A minibinder against an oomycete SPX domain-containing protein

The target is an SPX domain-containing protein from Oomycota.

Target sequence: MKFGKVLQQSIELSSTDWEHSWVNYKQLKRIIKDCAHVSKHDKLKKEKLEANKLQNGNNDTIRQSPDELNFFRTVRAEMAKITQLFMKEQSRYGVSVAEIDAEFKLVQAELDTNQATKTSIMGGCVSLFKEMLLLENFALINYCGISKVD

Starting binder: METKEDVFEEIRELMRKLWNAAEGTVRFLMDFISRYPEFFGEEIQKLVEKLEEAVNEGDLEEYLEVFSEIIEELKKL

Predicted starting complex, target first:
């Protein structure tokens, strides 16, 4: 299955709060192609530079493409946003799990257990599991998209 | 002055953090479903174990296949 199809399916299944955090795969794919072209050129320069060794301190800066550096700064910014979103959502799910655990323990302790209440707890539990699973998928899909830049 | 190599190193650190968090989340998912066996069936437990194995091995193709199977099983609940 193509990565772009998997990404689109994951976005459709996931919370709308994450819409702006998903990796823009088409943009990354285009930039990867552009970087591969530049990287071949830079690789040839590096092989020649290794033969000569040691230049003044500005040579590394001069040989880096400004567009390539700005691309990687953009990737870094997107990774930081993804990581912050993940940590925030994980913390929020921890609170939600504790709330469900407490409610479930009360239902287990009561003699007069309402079937509607038990069904509601089950629905909340399954929904929370799905949300945590989608967060896991969000992390790995974005990791996969970023690793393809490499 | 920031170089491409400086930015690469930070990206690798963020990727490592994200991967480690993803591994931890799978373990958390397994612990979560084990607390509520009456809500989750044996099939979902087996699939989450496969998901953990795929993540630990870095087998992203297997991960995506297993993930899709879990979603289908959840629709039955």
């Amino acid at each position: 299955m193509k990565f772009g199809k998997v990404l689109q399916q994951s976005i459709e299944l996931s919370s709308t709060d994450w819409e702006h955090s998903w990796v823009n795969y088409k943009q990354l794919k285009r930039i990867i192609k552009d970087c591969a072209h530049v990287s071949k050129h830079d690789k040839l320069k590096k092989e020649k530079l290794e033969a000569n060794k040691l230049q003044n301190g500005n040579n590394d800066t001069i040989r880096q493409s400004p567009d390539e550096l700005n691309f990687f700064r953009t990737v870094r910014a997107e990774m930081a946003k993804i990581t912050q979103l993940f940590m925030k959502e994980q913390s929020r799910y921890g609170v939600s799990v504790a709330e469900i655990d407490a409610e479930f323990k009360l239902v287990q302790a009561e003699l007069d257990t309402n079937q509607a209440t038990k069904t509601s707890i089950m629905g909340g539990c399954v929904s929370l599991f799905k949300e945590m699973l989608l967060l896991e998928n969000f992390a790995l899909i974005n990791y996969c998209g970023i690793s393809k830049v490499d | 002055m920031e170089t491409k190599e400086d930015v690469f190193e930070e990206i690798r650190e963020l990727m490592r953090k994200l991967w480690n968090a993803a591994e931890g989340t799978v373990r958390f998912l397994m612990d979560f479903i084990s607390r509520y066996p009456e809500f989750f069936g044996e099939e979902i437990q087996k699939l989450v174990e496969k998901l953990e194995e795929a993540v630990n091995e870095g087998d992203l193709e297997e991960y995506l296949e297993v993930f899709s199977e879990i979603i289908e099983e959840l629709k039955k609940l």

All structures here are computed, and every statement about binding is a prediction from the modeled interface rather than a measurement.

The first candidate carries Tyr36Trp/Phe67Met, and predicted binding is reduced. Binder Tyr36 hydrogen-bonds to target Asp101 and lies against Ile100, Phe104 and Cys125, whereas tryptophan keeps only Phe104. Methionine at 67 gives up nearly all of the ring's contact with target Leu133, Leu134 and Asn137. The starting binder remains the parent.

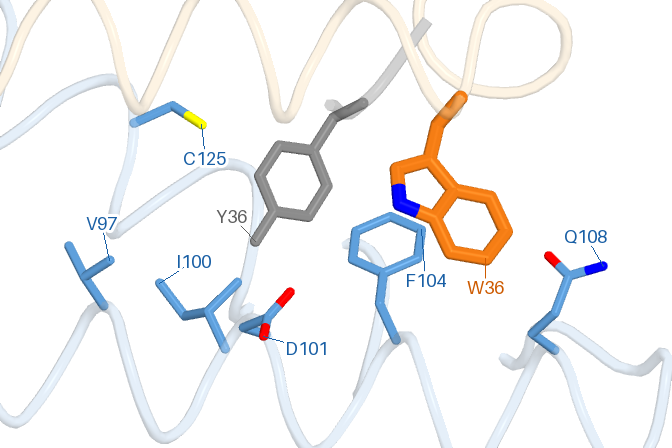
Tyr36Trp near target Asp101, Phe104 and Cys125, with the old side chain gray, the new one orange and target residues blue. Here and below, any dashes link polar atoms that lie close in one sampled model; the text goes by what most predictions agree on, which may be fewer bonds.

With Ala22Leu/Phe32Lys, predicted affinity falls sharply. Binder Phe32 fills a hydrophobic patch formed by target Val97, Cys125, Leu128, Phe129 and Met132, a poor setting for a charge, and lysine reaches only Phe104. Leu22 trades target Leu140 for Phe86 and Glu136, and the whole binder shifts.

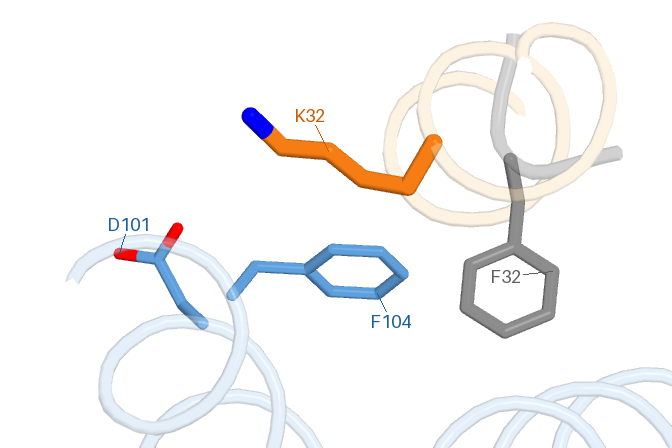
Phe32Lys near target Asp101 and Phe104, with the old binder laid onto the new pose.

Glu5Pro/Ala21Gly/Val26Ala greatly improves predicted binding and becomes the parent. Position 5 has no lasting target contact either way, while the smaller residues at 21 and 26 draw back from target Phe86 and Glu136. Binder Leu14 gains target Thr83. Trimming may let the first helix settle better, but the contacts do not clearly explain the gain.

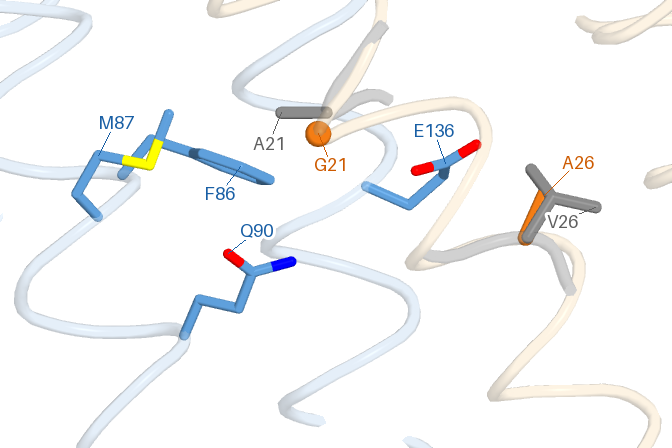
Ala21Gly and Val26Ala with target Phe86, Gln90 and Glu136.

Phe28Ile/Arg35Lys/Phe40Leu is computed to be strongly unfavorable. Ile28 loses target Val97, and Leu40 keeps Phe129 but loses Cys125 and Val126. Lys35 forms a salt bridge with target Asp101, which apparently cannot make up for replacing two broad rings with smaller side chains.

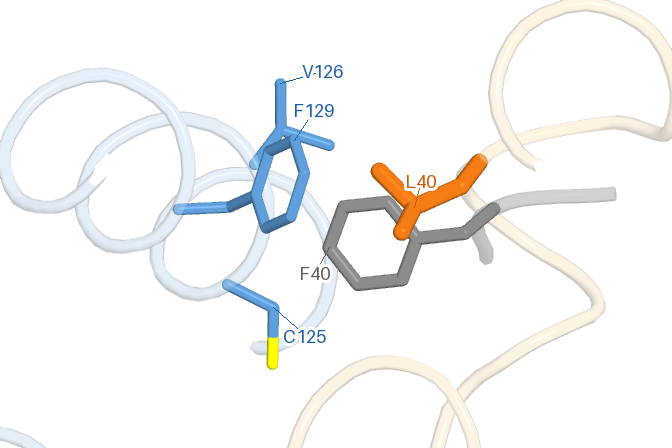
Phe40Leu beside target Cys125, Val126 and Phe129.

The candidate Tyr36His/Leu64Phe/Phe67Val is much less likely to bind, by the model. His36 retains the hydrogen bond to target Asp101 but loses Cys125, and Val67 no longer reaches target Leu13 or Leu134. Phe64 adds contacts, including target Asn137, while binder Tyr63 loses its hydrogen bond to that residue. Extra bulk at one position seems no substitute for fit nearby.

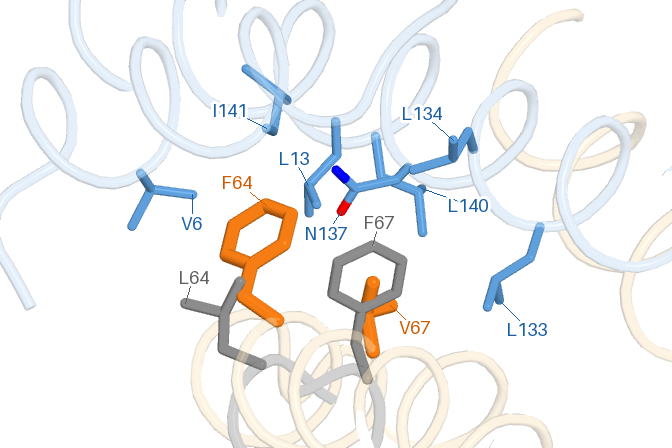
Leu64Phe and Phe67Val among target Val6, Leu13, Leu134, Asn137 and Leu140.

Predicted affinity rises with Glu2Pro/Ile71Leu, and both edits pass into the parent. Proline gives up salt bridges to target Arg73 and Arg76, which may be worth little at an exposed chain end. In the third helix, Leu71 settles against target Leu13 and Leu133, where isoleucine only grazed the surface. This hydrophobic fit is a plausible source of the gain.

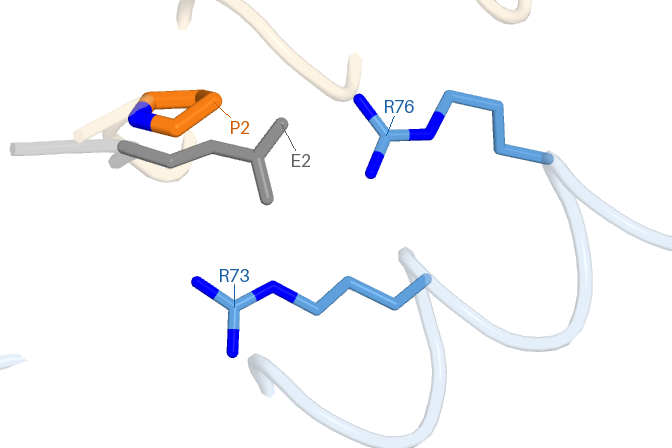
Glu2Pro beside target Arg73 and Arg76.

Leu29Phe/Val55Ala strongly reduces predicted binding. Phe29 keeps leucine's contacts with target Phe129, Met132 and Leu133 and adds Glu136, while Ala55 pulls away from target Leu140. Binder Tyr63 again loses its bond to Asn137, and binder Ile70 loses Phe129, so the larger ring may crowd its neighbors.

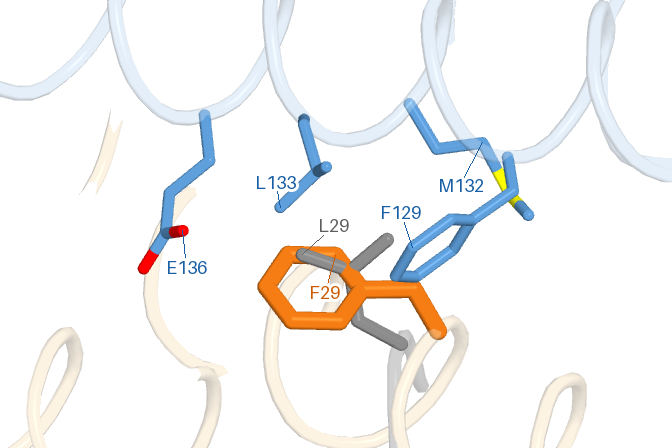
Leu29Phe with target Phe129, Met132, Leu133 and Glu136.

For Phe39His/Leu51Ile/Leu77Gln, predicted affinity drops steeply. Binder Phe39, in the loop after the first helix, covers target Phe104, Ile121, Met122 and Cys125; the more polar histidine loses Ile121 and Cys125. Gln77 scarcely meets target Val126, and position 51 has little contact in either form. Poorer cover of this nonpolar surface is the likely cost.

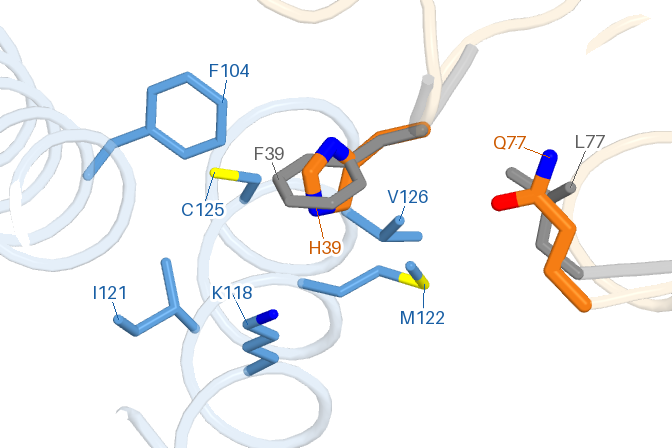
Phe39His and Leu77Gln near target Phe104, Ile121, Met122, Cys125 and Val126.

Pro2Val/Leu18His is far less likely to bind, by the model, and yields no reliable bound arrangement. In the parent, Pro2 is peripheral, but Leu18 nests among target Met79, Ile82, Thr83, Phe86, Ala139 and Tyr143. Burying a polar ring there is the more probable problem, although the new contacts cannot be judged.

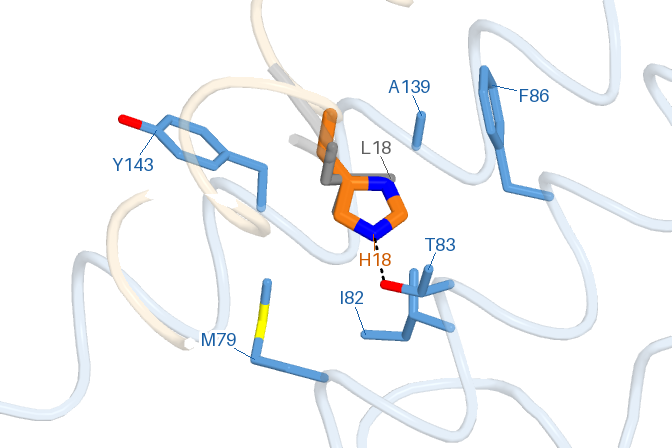
Leu18His with target Met79, Ile82, Phe86, Ala139 and Tyr143.

Ile11Leu/Ile70Val leaves predicted binding essentially unchanged, and the parent stays. Leu11 keeps target Val75 and exchanges Phe72 and Arg76 for Met79. Val70 meets target Phe129 and Leu133 just as isoleucine does. Both sites appear tolerant of modest changes in aliphatic shape.

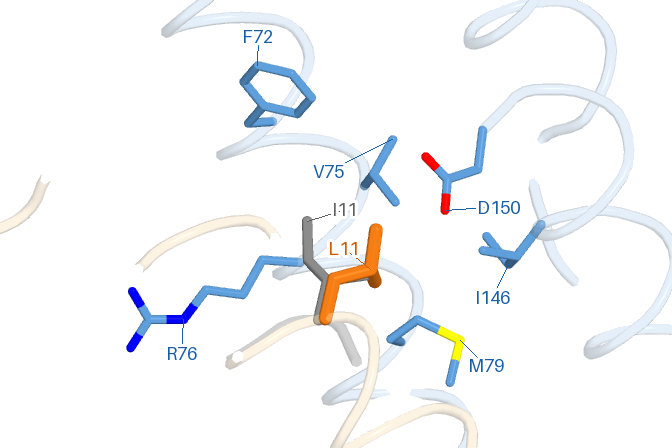
Ile11Leu near target Phe72, Val75, Arg76 and Met79.

Lys4Pro/Phe28Ile is computed to be unfavorable. Binder Lys4 makes a salt bridge with target Glu68 and a backbone hydrogen bond with Gln64; proline makes neither and rests on Leu69. Ile28 once more keeps target Met132 but misses Val97. Either loss could account for the decline.

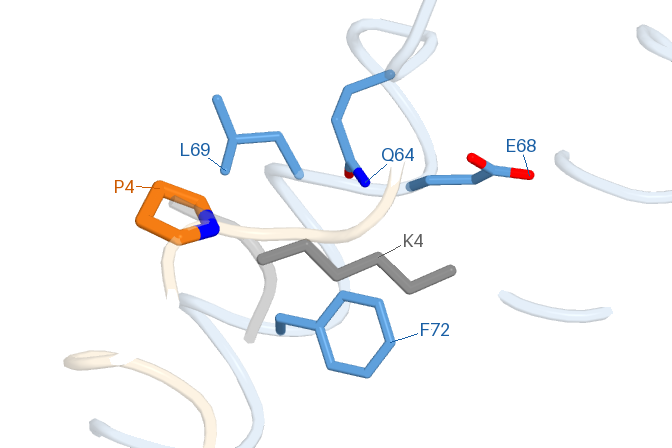
Lys4Pro among target Gln64, Glu68, Leu69 and Phe72.

Predicted binding is greatly reduced by Phe8Ile/Ala22Gly. Ile8 still touches target Phe72, though without ring-to-ring contact. Glycine removes the methyl group with which binder Ala22 meets target Leu140, and may also loosen the helix. The visible changes are small for so large an effect.

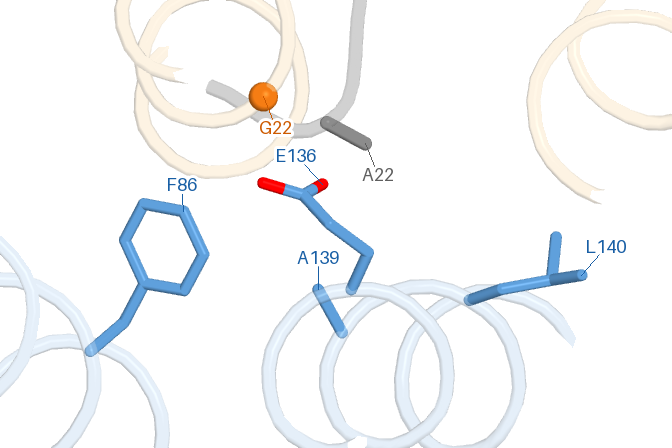
Ala22Gly near target Phe86, Glu136, Ala139 and Leu140.

With Ile11Val/Ser68Tyr, predicted binding is improved, and this candidate becomes the parent. Val11 keeps target Val75 and Arg76 while releasing Phe72. Binder Ser68 has no stable partner, but tyrosine is long enough to hydrogen-bond to target Gln9 and lay its ring on Leu13. That extension of the interface probably helps, though neither edit is tested alone.

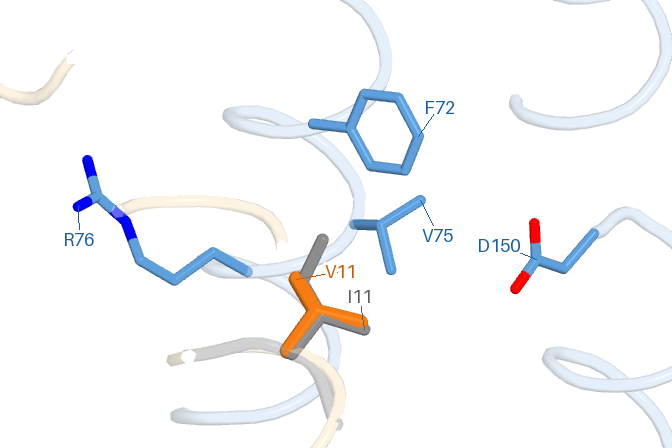
Ile11Val beside target Phe72, Val75 and Arg76.

Predicted affinity holds about level with Arg35His/Ile70Leu, which is not kept. Position 35 only brushes the target with either side chain, and Leu70 preserves the contacts with target Phe129 and Leu133, consistent with the earlier tolerance of valine.

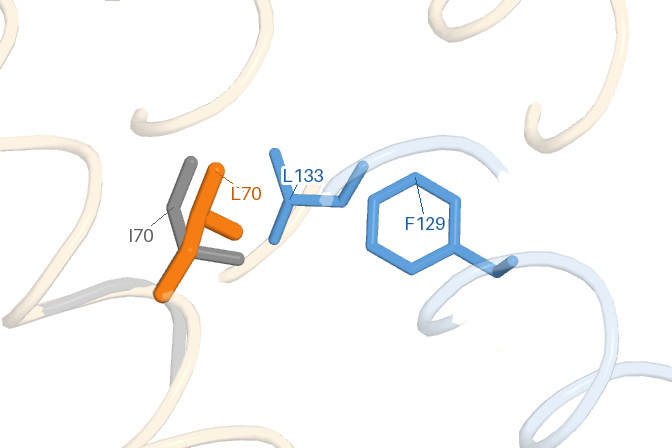
Ile70Leu against target Phe129 and Leu133.

Leu18Ile/Ala22Ile/Leu64Gln brings a large fall in predicted affinity. Of the pocket around binder Leu18, isoleucine retains only target Ala139, suggesting that shape matters here as well as hydrophobicity. Bulkier Ile22 adds target Glu136, while neighboring binder Trp19 loses Leu140. Gln64 gains a hydrogen bond to target Asn137 but abandons Val6.

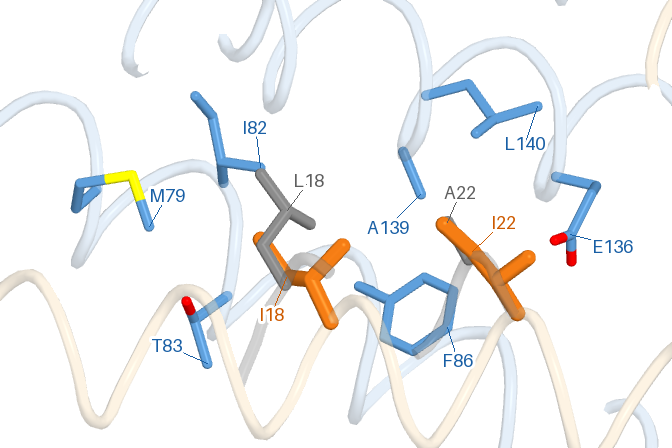
Leu18Ile and Ala22Ile among target Met79, Ile82, Glu136, Ala139 and Leu140.

The model makes Phe8Met/Thr25Lys/Tyr36Ile much less likely to bind. Met8 stays on target Phe72, and Lys25 leaves target Glu136 for Gln90 and Met132 without forming a salt bridge. Ile36 cannot hydrogen-bond to target Asp101 and also loses Cys125, as tryptophan and histidine did.

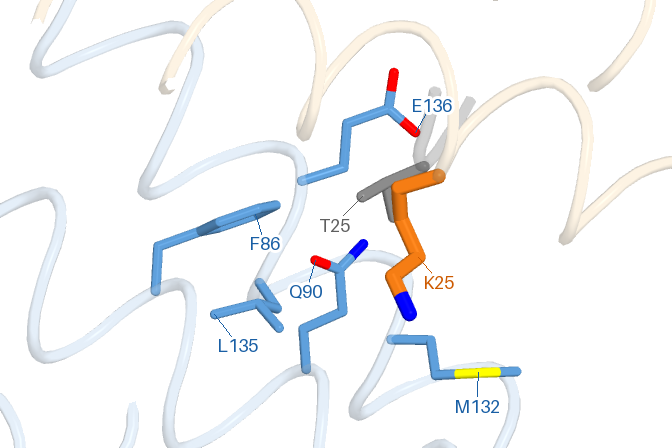
Thr25Lys near target Gln90, Met132 and Glu136.

Lys4Pro/Phe40Leu reduces predicted binding. In this parent Lys4 only touches target Leu69, a contact that proline keeps while adding Gln64. Leu40 again falls short of target Cys125, and binder Tyr63 loses its hydrogen bond to Glu136. The missing ring is a reasonable suspect, but proline at 4 also appears in an earlier unfavorable pair.

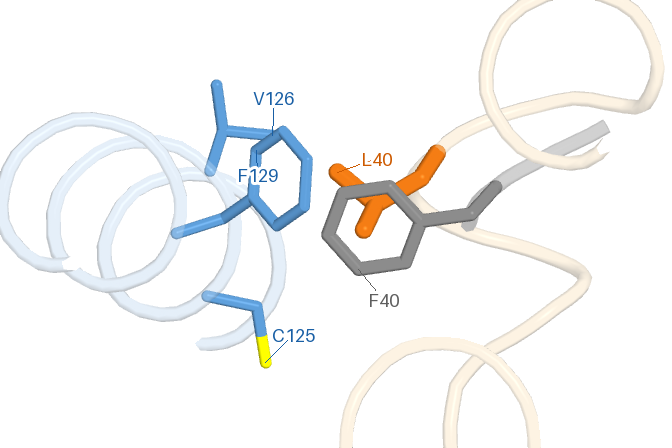
Phe40Leu with target Cys125, Val126 and Phe129.

With Pro2Glu/Leu77Ala, predicted binding is about the same, and the parent is retained. Glu2 restores the salt bridges to target Arg73 and Arg76, while Ala77 gives up Val126. Either the two changes offset each other or both chain ends contribute little.

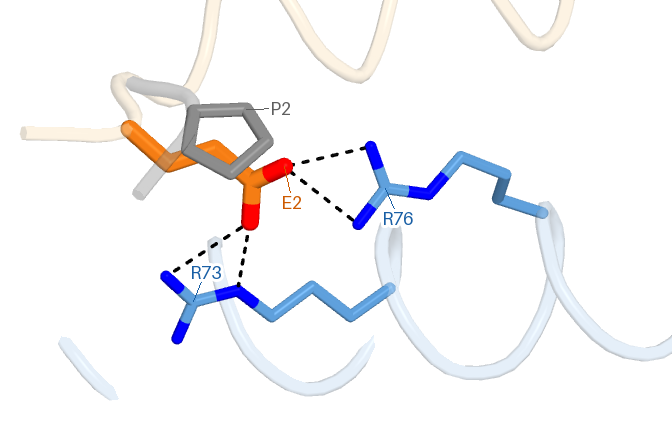
Pro2Glu beside target Arg73 and Arg76.

The best design carries Glu2Pro/Glu5Pro/Ile11Val/Ala21Gly/Val26Ala/Ser68Tyr/Ile71Leu. Its interface is modeled with confidence, and its predicted binding is much improved over the start.

Final binder: MPTKPDVFEEVRELMRKLWNGAEGTARFLMDFISRYPEFFGEEIQKLVEKLEEAVNEGDLEEYLEVFYEILEELKKL

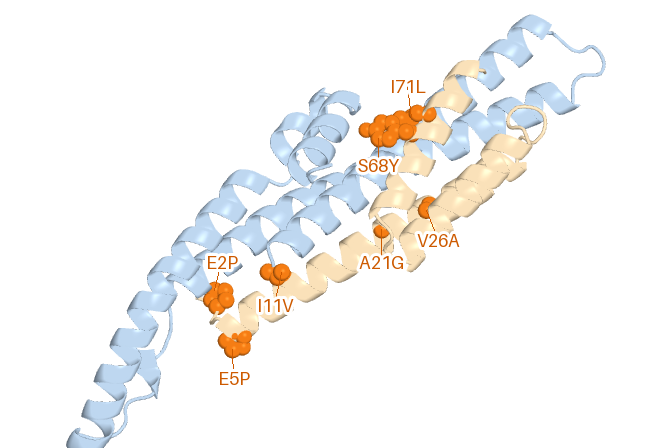
The final complex, with the target pale blue, the binder pale orange and side chains that differ from the start as orange spheres.

The predictions favor a binder that covers this target's long hydrophobic surface with closely fitted side chains, although the grouped edits make each position's role an inference. Along the first helix, they favor Phe8 against target Phe72, Leu18 in the pocket by Met79 and Tyr143, alanine at 22 against Leu140, small residues at 21 and 26, and leucine at 29. Binder Phe28, Phe32, Phe39 and Phe40 supply broad rings for the surface around target Val97, Cys125 and Phe129, and Tyr36 combines a ring with a hydrogen bond to Asp101.

On the third helix, the predictions favor Tyr63 bonded to target Asn137, with Phe67, Tyr68 and Leu71 gathered around Leu13. Positions 11 and 70 accept several aliphatic residues. The changes to avoid are polar or charged groups in the hydrophobic pockets, smaller replacements for the aromatic residues, and either bulk or glycine at 22. Added salt bridges at the rim bring no evident predicted gain when packing is given up alongside them.